Engineer: The target is a STAS domain-containing protein from Nonomuraea, with this sequence: MRLDFSVSLSAGAPVVGVDGEVDLLTADDLYEFLATVIRQRGPRLSVDLRRVTFMDSRGATAMLRARRLARSLGGNLTLVGPSAPAALVLRAVLPDQDLAPPDRTAADVRCPQPHPLG

The starting nanobody is: EVQLVESGGGLVQPGGSLTLSCAASGSTLRKVLMAWYRQAPGKKRELVAGISRGGSTLYMDSVKGRFTISRDNAKNSVYLQMNSLRAEDTAVYYCAATVPGPDNPDESTEYWGQGTLVTVSS

Predicted complex (target, then binder):
Amino acid sequence: MRLDFSVSLSAGAPVVGVDGEVDLLTADDLYEFLATVIRQRGPRLSVDLRRVTFMDSRGATAMLRARRLARSLGGNLTLVGPSAPAALVLRAVLPDQDLAPPDRTAADVRCPQPHPLG
Amino acid sequence: EVQLVESGGGLVQPGGSLTLSCAASGSTLRKVLMAWYRQAPGKKRELVAGISRGGSTLYMDSVKGRFTISRDNAKNSVYLQMNSLRAEDTAVYYCAATVPGPDNPDESTEYWGQGTLVTVSS
């Protein structure tokens, strides 16, 4: 019912790992910890979403809000390896350009490679 | 206005354990993110562990599995259980509370305790 977070450094910049489900019960926790890292370690950070098993629009809004904070302080928030569930929600909620989850293809907006598991 | 008072620091041998406590007054901790930071001599202050209002936890990688943060809302206190202590854990440990601003929740005020010294030495 809660998220596990970790912080490490990669090339001097913070990487925040997120493990679990991001929904209405945990989206505020996500934003709070991202904002804390932004203020204490700097406004240029990466967020590793590979272990996020579920994300809804509240989670996507929390990510957008954290990215907005980082940009307002002269930095940015970059996604590292978002899982398919997270990537799908983030693209559906955000306007076209604000997060950069996919390097691979613009055609993935509608899930052009559906998986049976999801 | 929030006042934070840390306690529980001291001298301990490598491999030993300590429990740090942080008691808050002036406001309840249940509504805010609480965190422990540390500052070793000659180093920048670093975030060690955090606990959200909802009970989610964050740890720096080097302490994960050895340190446990917890909160007791009834006692308005936050704890850091430190196990398997190493010389590199020697630092002044600070408790901090992050309170979101009333007009702009993206702006926040941080309140800090005075710090408690932890020394890990043979």

Analyst: Every structure and effect on binding here is a computed prediction, presumably a reasonable guess, and none is a measurement.

Engineer: Numbering sequentially along each chain, round 1 is G55E in the nanobody's CDR2. What happens?

Analyst: Binding is predicted to stay about the same, so the start remains the baseline. Glycine only grazes the target's R2, and glutamate does no more. The opposite charges are close, yet no salt bridge appears.

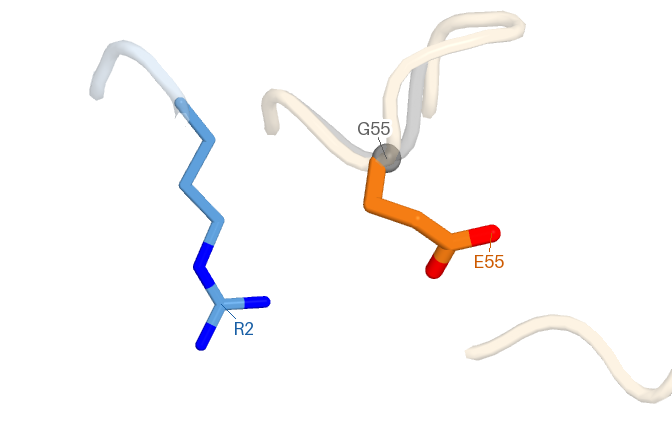
G55E beside target R2, with the old residue in gray, the new in orange and the target in blue. In every panel, a dashed line is a polar contact in that particular model; the text goes by what most predictions agree on, which may be fewer bonds.

Engineer: Round 2 is I51L/L58W, both in CDR2. How does it fare?

Analyst: It is predicted to destabilize the complex severely and is dropped. Binder I51 just brushes target F33, while L58 nestles against the target's F5, V7 and F33. The variant has no reliable placement. Tryptophan may be too bulky for that hydrophobic patch, though I51L could contribute.

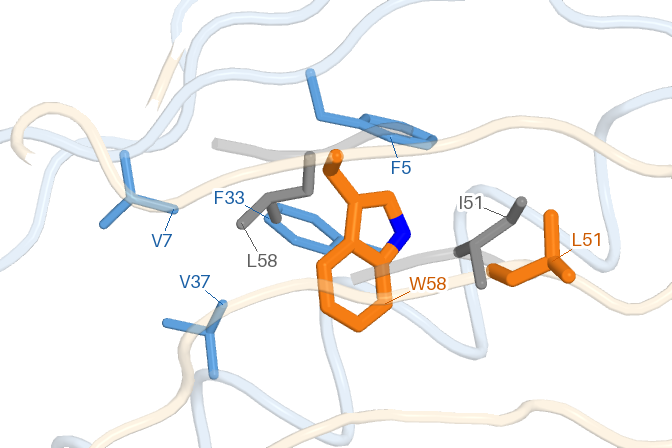
L58W and I51L with target F5, V7, F33 and V37.

Engineer: What about Y59P, also in CDR2, in round 3?

Analyst: This variant is predicted to bind far more weakly, so tyrosine stays. The backbone of Y59 hydrogen-bonds to that of target F5 and V7, as paired strands do. Proline lacks an amide hydrogen and restricts the backbone, which plausibly breaks the pairing and explains why no convincing complex emerges.

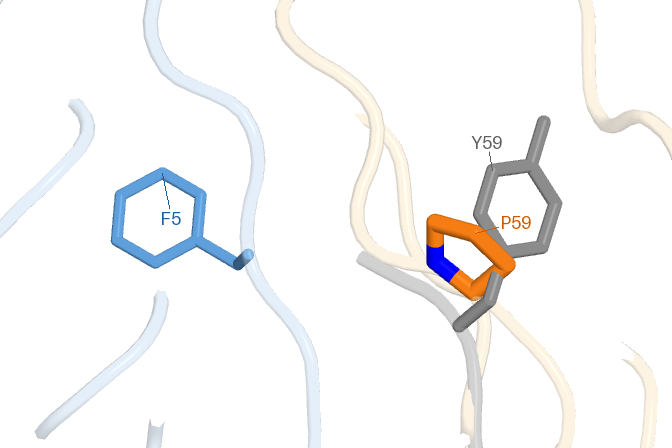
Y59P laid onto the baseline pose, next to target F5.

Engineer: Round 4 puts G54S into CDR2. What is the effect?

Analyst: Predicted binding is essentially unchanged, and the baseline keeps glycine. Serine turns a glancing contact with target D29 into a hydrogen bond. That gain may be offset by the cost of displacing water or of losing glycine's backbone freedom.

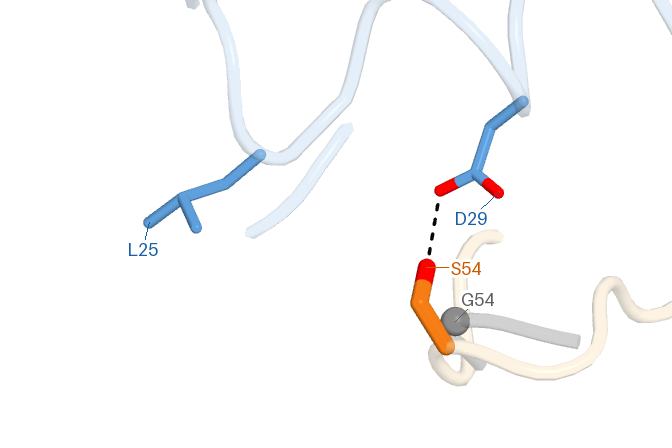
G54S with target L25 and D29.

Engineer: And round 5, L58T/T98Q, in CDR2 and CDR3?

Analyst: The pair is predicted to diminish binding sharply and is discarded. Binder T98 has no consistent target contact, whereas L58 covers target F5, V7 and F33. The variant's position is uncertain, but I suspect the shorter, more polar threonine covers those residues poorly. An effect of T98Q remains possible.

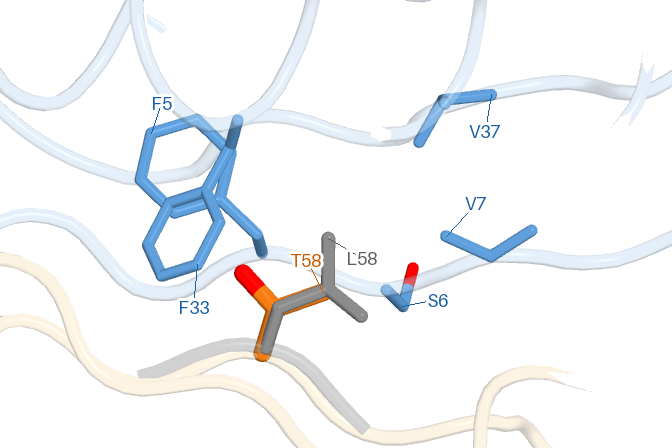
L58T laid onto the baseline pose, near target F5, V7 and F33.

Engineer: Round 6 combines I51V/R53E/L58Y within CDR2. What comes out?

Analyst: Much weaker binding is predicted, so the baseline stands. Binder I51 skims target F33, and R53 skims target D28 and E32. With no dependable new structure, I can only infer that glutamate might repel those acids, or that tyrosine might crowd leucine's hydrophobic site.

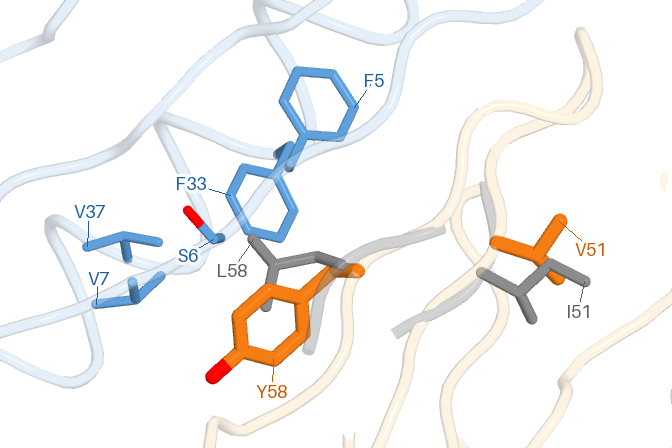
L58Y and I51V near target F5, V7 and F33.

Engineer: Round 7 is L29V/D103R, in CDR1 and CDR3. How does that compare?

Analyst: It is predicted to stabilize the complex and becomes the baseline. Neither position holds a steady contact with the target before or after, and binder E110 loses its hydrogen bond to target Q40. The contacts don't explain the gain.

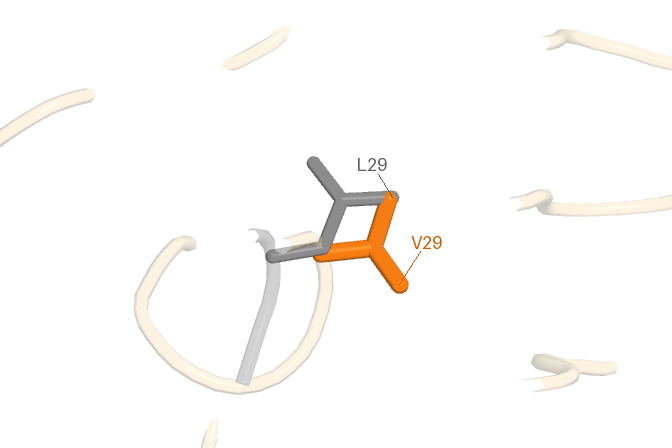
L29V, with no target residue close enough to draw.

Engineer: What does L33Y/S56D, in CDR1 and CDR2, do in round 8?

Analyst: It is predicted to destabilize the complex greatly and is set aside. Binder L33 rests on target E32 and F33. S56 lies against target F5 and hydrogen-bonds to D29 and the backbone of L3. The variant can't be placed with confidence. Aspartate may repel the target's D29, and tyrosine may overfill leucine's space.

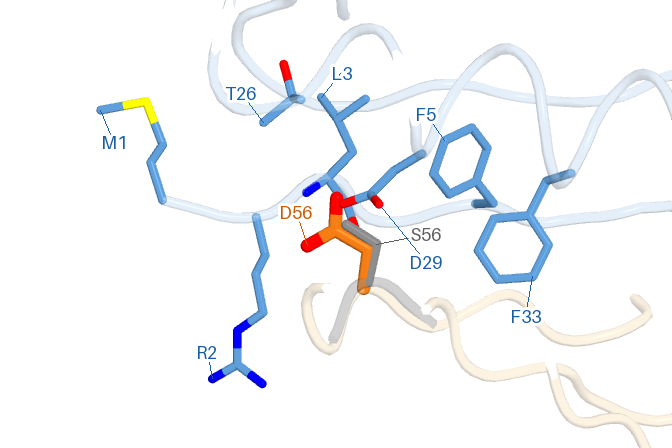
S56D laid onto the baseline pose, near target L3, F5 and D29.

Engineer: Round 9 changes CDR2 with G55D/L58K/Y59W. What follows?

Analyst: A steep fall in binding is predicted, so none is kept. The new contacts are unknown, but lysine would bring a charge to the hydrophobic patch that L58 covers. The other mutations could also matter, since binder G55 lies near target R2 and Y59 pairs with the target strand.

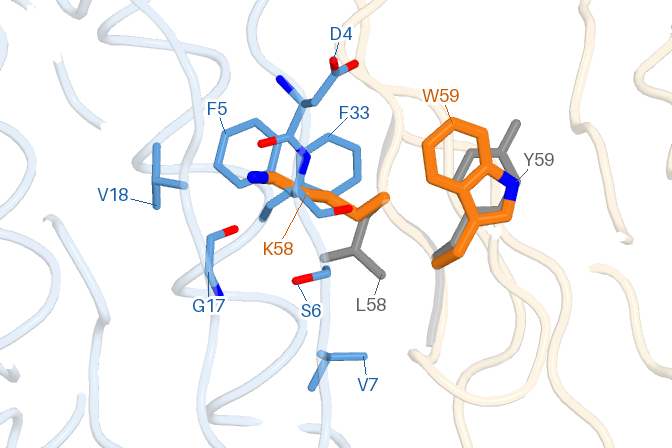
L58K and Y59W laid onto the baseline pose, near target F5, S6, V7 and F33.

Engineer: How about round 10, L58F/D106P/S108H, across CDR2 and CDR3?

Analyst: That design is predicted to bind much more weakly and is dropped. In the baseline, binder D106 forms a salt bridge with target R65 and hydrogen bonds with Y31 and R39, and binder S108 also bonds to R39. No trustworthy arrangement emerges for the variant. Proline removes the bridging charge, while histidine and phenylalanine add bulk, so the causes can't be separated.

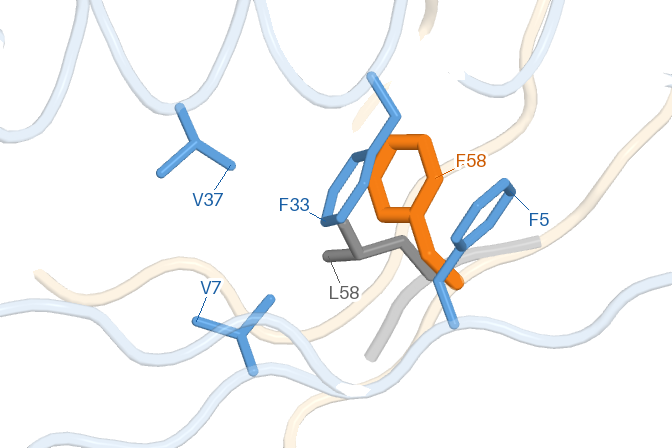
L58F with target F5, V7, F33 and V37.

Engineer: Round 11 is S56M alone, in CDR2. What does it show?

Analyst: It is predicted to diminish binding drastically, so serine stays. Methionine has no hydroxyl to hydrogen-bond with target D29 or the L3 backbone, and the model finds no convincing fit. Together with round 8, this suggests a site suited to a small, uncharged, polar side chain.

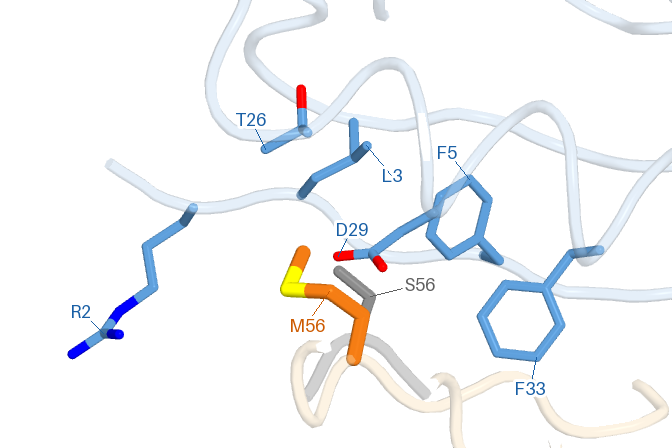
S56M near target L3, F5, D29 and F33.

Engineer: And S52F/G54I/L58M, all in CDR2, in round 12?

Analyst: They are predicted to destabilize the complex heavily and are discarded. Binder S52 and the backbone of G54 both hydrogen-bond to target D29, and S52 also touches F33. Large hydrophobic groups could crowd that acid, and methionine may fit differently from L58, but the variant's geometry is too uncertain to tell.

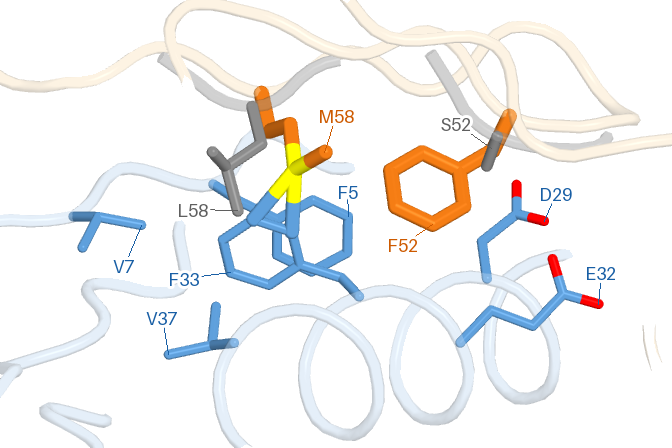
S52F and L58M near target F5, V7, D29 and F33.

Engineer: Round 13 makes R30S in CDR1. What is the result?

Analyst: It is predicted to boost binding and joins L29V/D103R in the baseline. Neither arginine nor serine contacts the target consistently, although binder S56 now packs against target L3. The benefit belongs to this single mutation and is presumably indirect, perhaps through loop shape or charge.

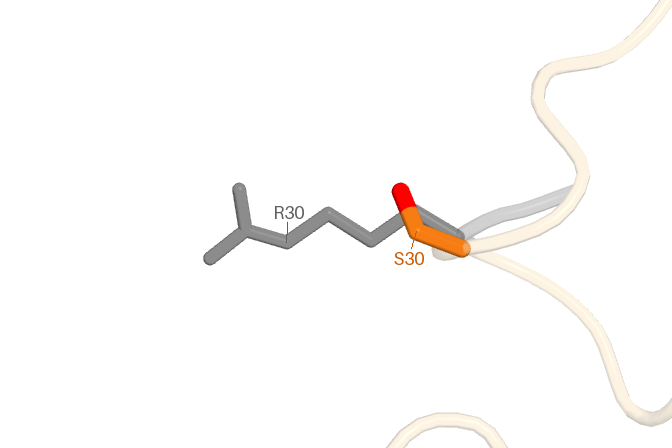
R30S with the old binder laid onto the new pose and no target residue close enough to draw.

Engineer: What happens with G50Y/S56T/L58A, in CDR2, in round 14?

Analyst: The variant is predicted to bind far more weakly and is not kept. Where glycine only brushes target F33, Y50 hydrogen-bonds to its backbone and packs against F33 and T36. Binder T56 keeps target F5 and D29 but loses L3, while A58 still reaches F5 and F33. Binder L47 and W112 gain contacts with target F33 and Q40, respectively. However, binder L33 and S52 lose their packing against F33, and R53 loses a backbone hydrogen bond to target E32. The new contacts apparently don't repay what is displaced.

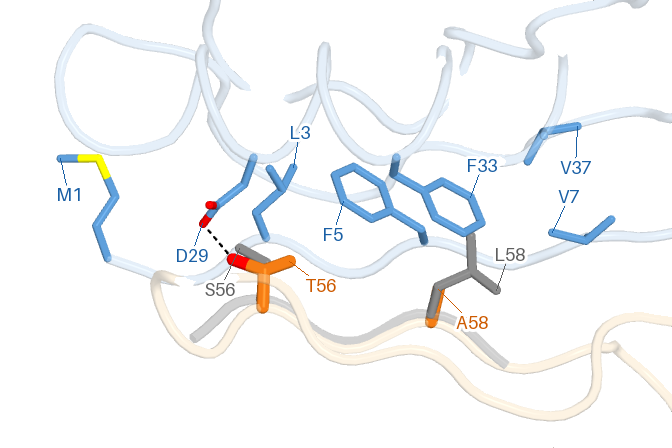
S56T and L58A near target L3, F5, D29 and F33.

Engineer: Round 15 is L33H/S52R/G54K, in CDR1 and CDR2. How does it do?

Analyst: It is predicted to diminish binding greatly, leaving the baseline as it is. Positive charges might seem to suit target D29 and E32, but no reliable complex results. Long side chains may not fit where S52 and G54 meet D29, and histidine may replace leucine poorly against target E32 and F33.

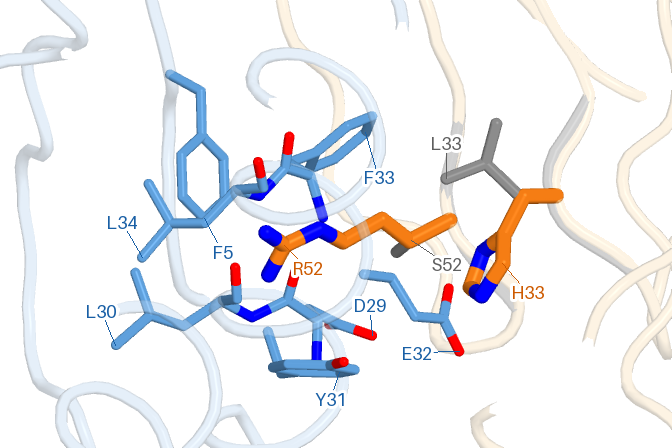
S52R and L33H laid onto the baseline pose, near target D29, E32 and F33.

Engineer: And round 16, S52G/G54R/L58D in CDR2?

Analyst: Strong destabilization is predicted, so these are dropped. The bound arrangement is unresolved, but glycine removes the hydroxyl near target D29, arginine adds bulk beside it, and aspartate would put a charge against target F5 and F33. Any of these could be costly.

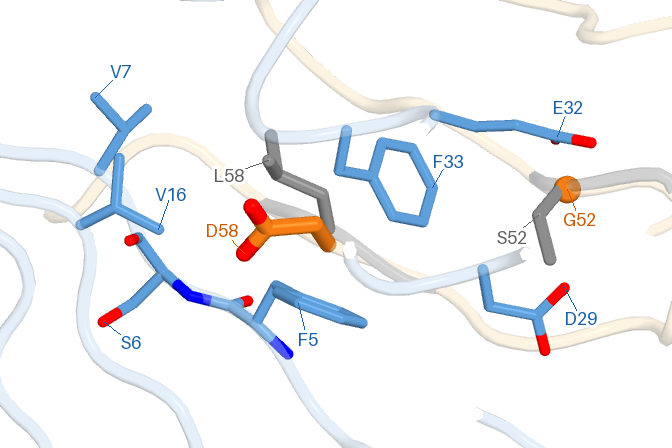
L58D and S52G laid onto the baseline pose, near target F5, D29 and F33.

Engineer: Round 17 brings R53L/E107Y/E110N, in CDR2 and CDR3. What changes?

Analyst: This design is predicted to bind more tightly, and all three enter the baseline. R53 has a salt bridge and a backbone hydrogen bond with target E32, whereas L53 makes no lasting contact. Binder positions 107 and 110 only graze target R39 and Q40, before and after. Elsewhere, binder T57 gains hydrogen bonds to target D4 and the L3 backbone, and M60 settles against target V7, while S52 packing and the G54 bond to target D29 are lost. Better strand pairing may outweigh the losses, though no single mutation can take the credit.

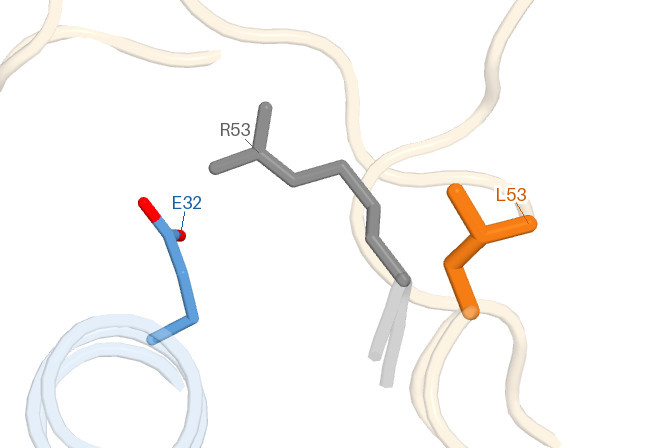
R53L beside target E32.

Engineer: Round 18 touches each CDR with T28S/L53R/Y107E. How does it fare?

Analyst: It is predicted to destabilize the complex substantially, so the baseline holds. Restored R53 forms salt bridges with target D28 and E32, binder S52 regains packing against D29, and G54 bonds to target R2. Yet binder T57 loses its bond to target D4, and position 107 loses its faint contact with R39. Binder position 28 has no steady contact either way. Extra salt bridges evidently don't guarantee a better prediction.

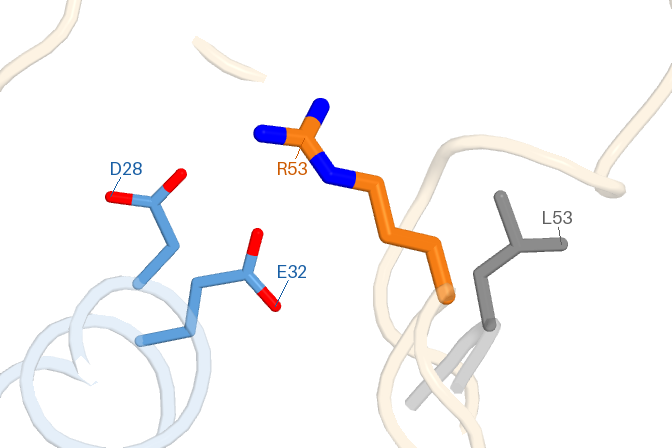
L53R with target D28 and E32.

Engineer: What about T28P/S108T, in CDR1 and CDR3, in round 19?

Analyst: The pair is predicted to diminish binding severely and is discarded. Binder S108 hydrogen-bonds to target R39, while T28 has no stable partner on the target. The variant gives no credible placement. Threonine keeps a hydroxyl, but its methyl group could disturb that bond, or proline could distort CDR1.

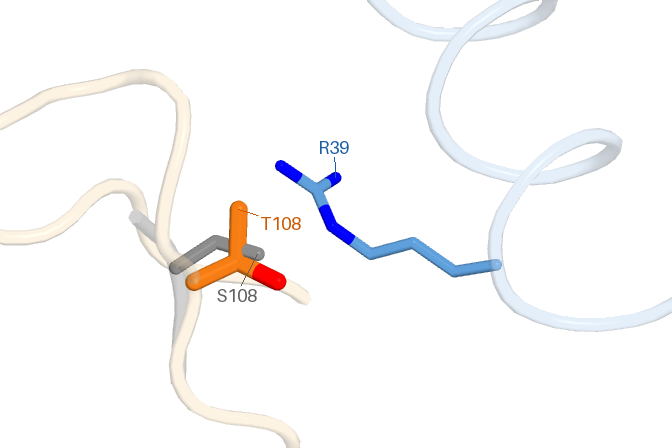
S108T beside target R39.

Engineer: Which design comes out best overall?

Analyst: The round 17 design, carrying L29V/R30S/R53L/D103R/E107Y/E110N. It is predicted to bind far more tightly than the start, with a confidently modelled interface. Its sequence is: EVQLVESGGGLVQPGGSLTLSCAASGSTVSKVLMAWYRQAPGKKRELVAGISLGGSTLYMDSVKGRFTISRDNAKNSVYLQMNSLRAEDTAVYYCAATVPGPRNPDYSTNYWGQGTLVTVSS

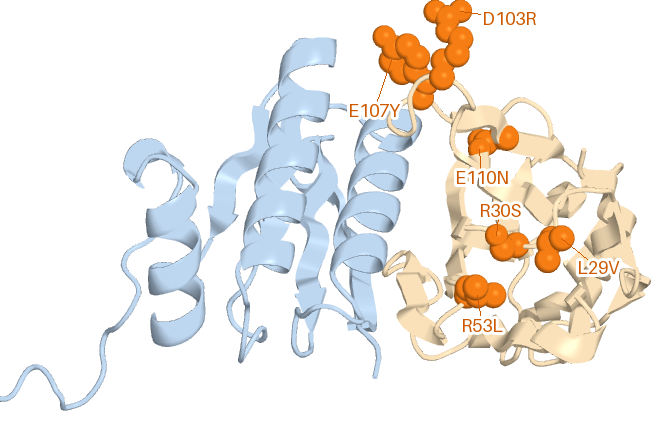
The whole final complex, with the target pale blue, the binder pale orange and side chains that differ from the start as orange spheres.

Engineer: So what does this target want from a binder?

Analyst: The predictions favor backbone pairing of binder T57, Y59 and D61 with target L3, F5 and V7, so that stretch needs residues compatible with a strand. They also favor medium-sized hydrophobic side chains around target F33, supplied by binder L33 and L58. Every design replacing L58 fares much worse, though each carries other mutations too.

Near target D29, they favor small hydroxyl side chains at binder 52 and 56, with the clearest evidence at 56, and tolerate glycine or serine at 54. In CDR3, they favor keeping acidic D106 for target Y31 and R65, and small, polar S108 for R39. The framework contributes as well, with Y37, E46, M60 and K64 meeting target Q40, R41, V7 and S6, respectively.

The predicted gains come from mutations at the edge of the interface or away from it, so those are the places to vary, although not every such change helps. The predictions argue against proline in the paired strand, charge on the hydrophobic patch, bulk beside target D29, and trading central contacts for new ones around them.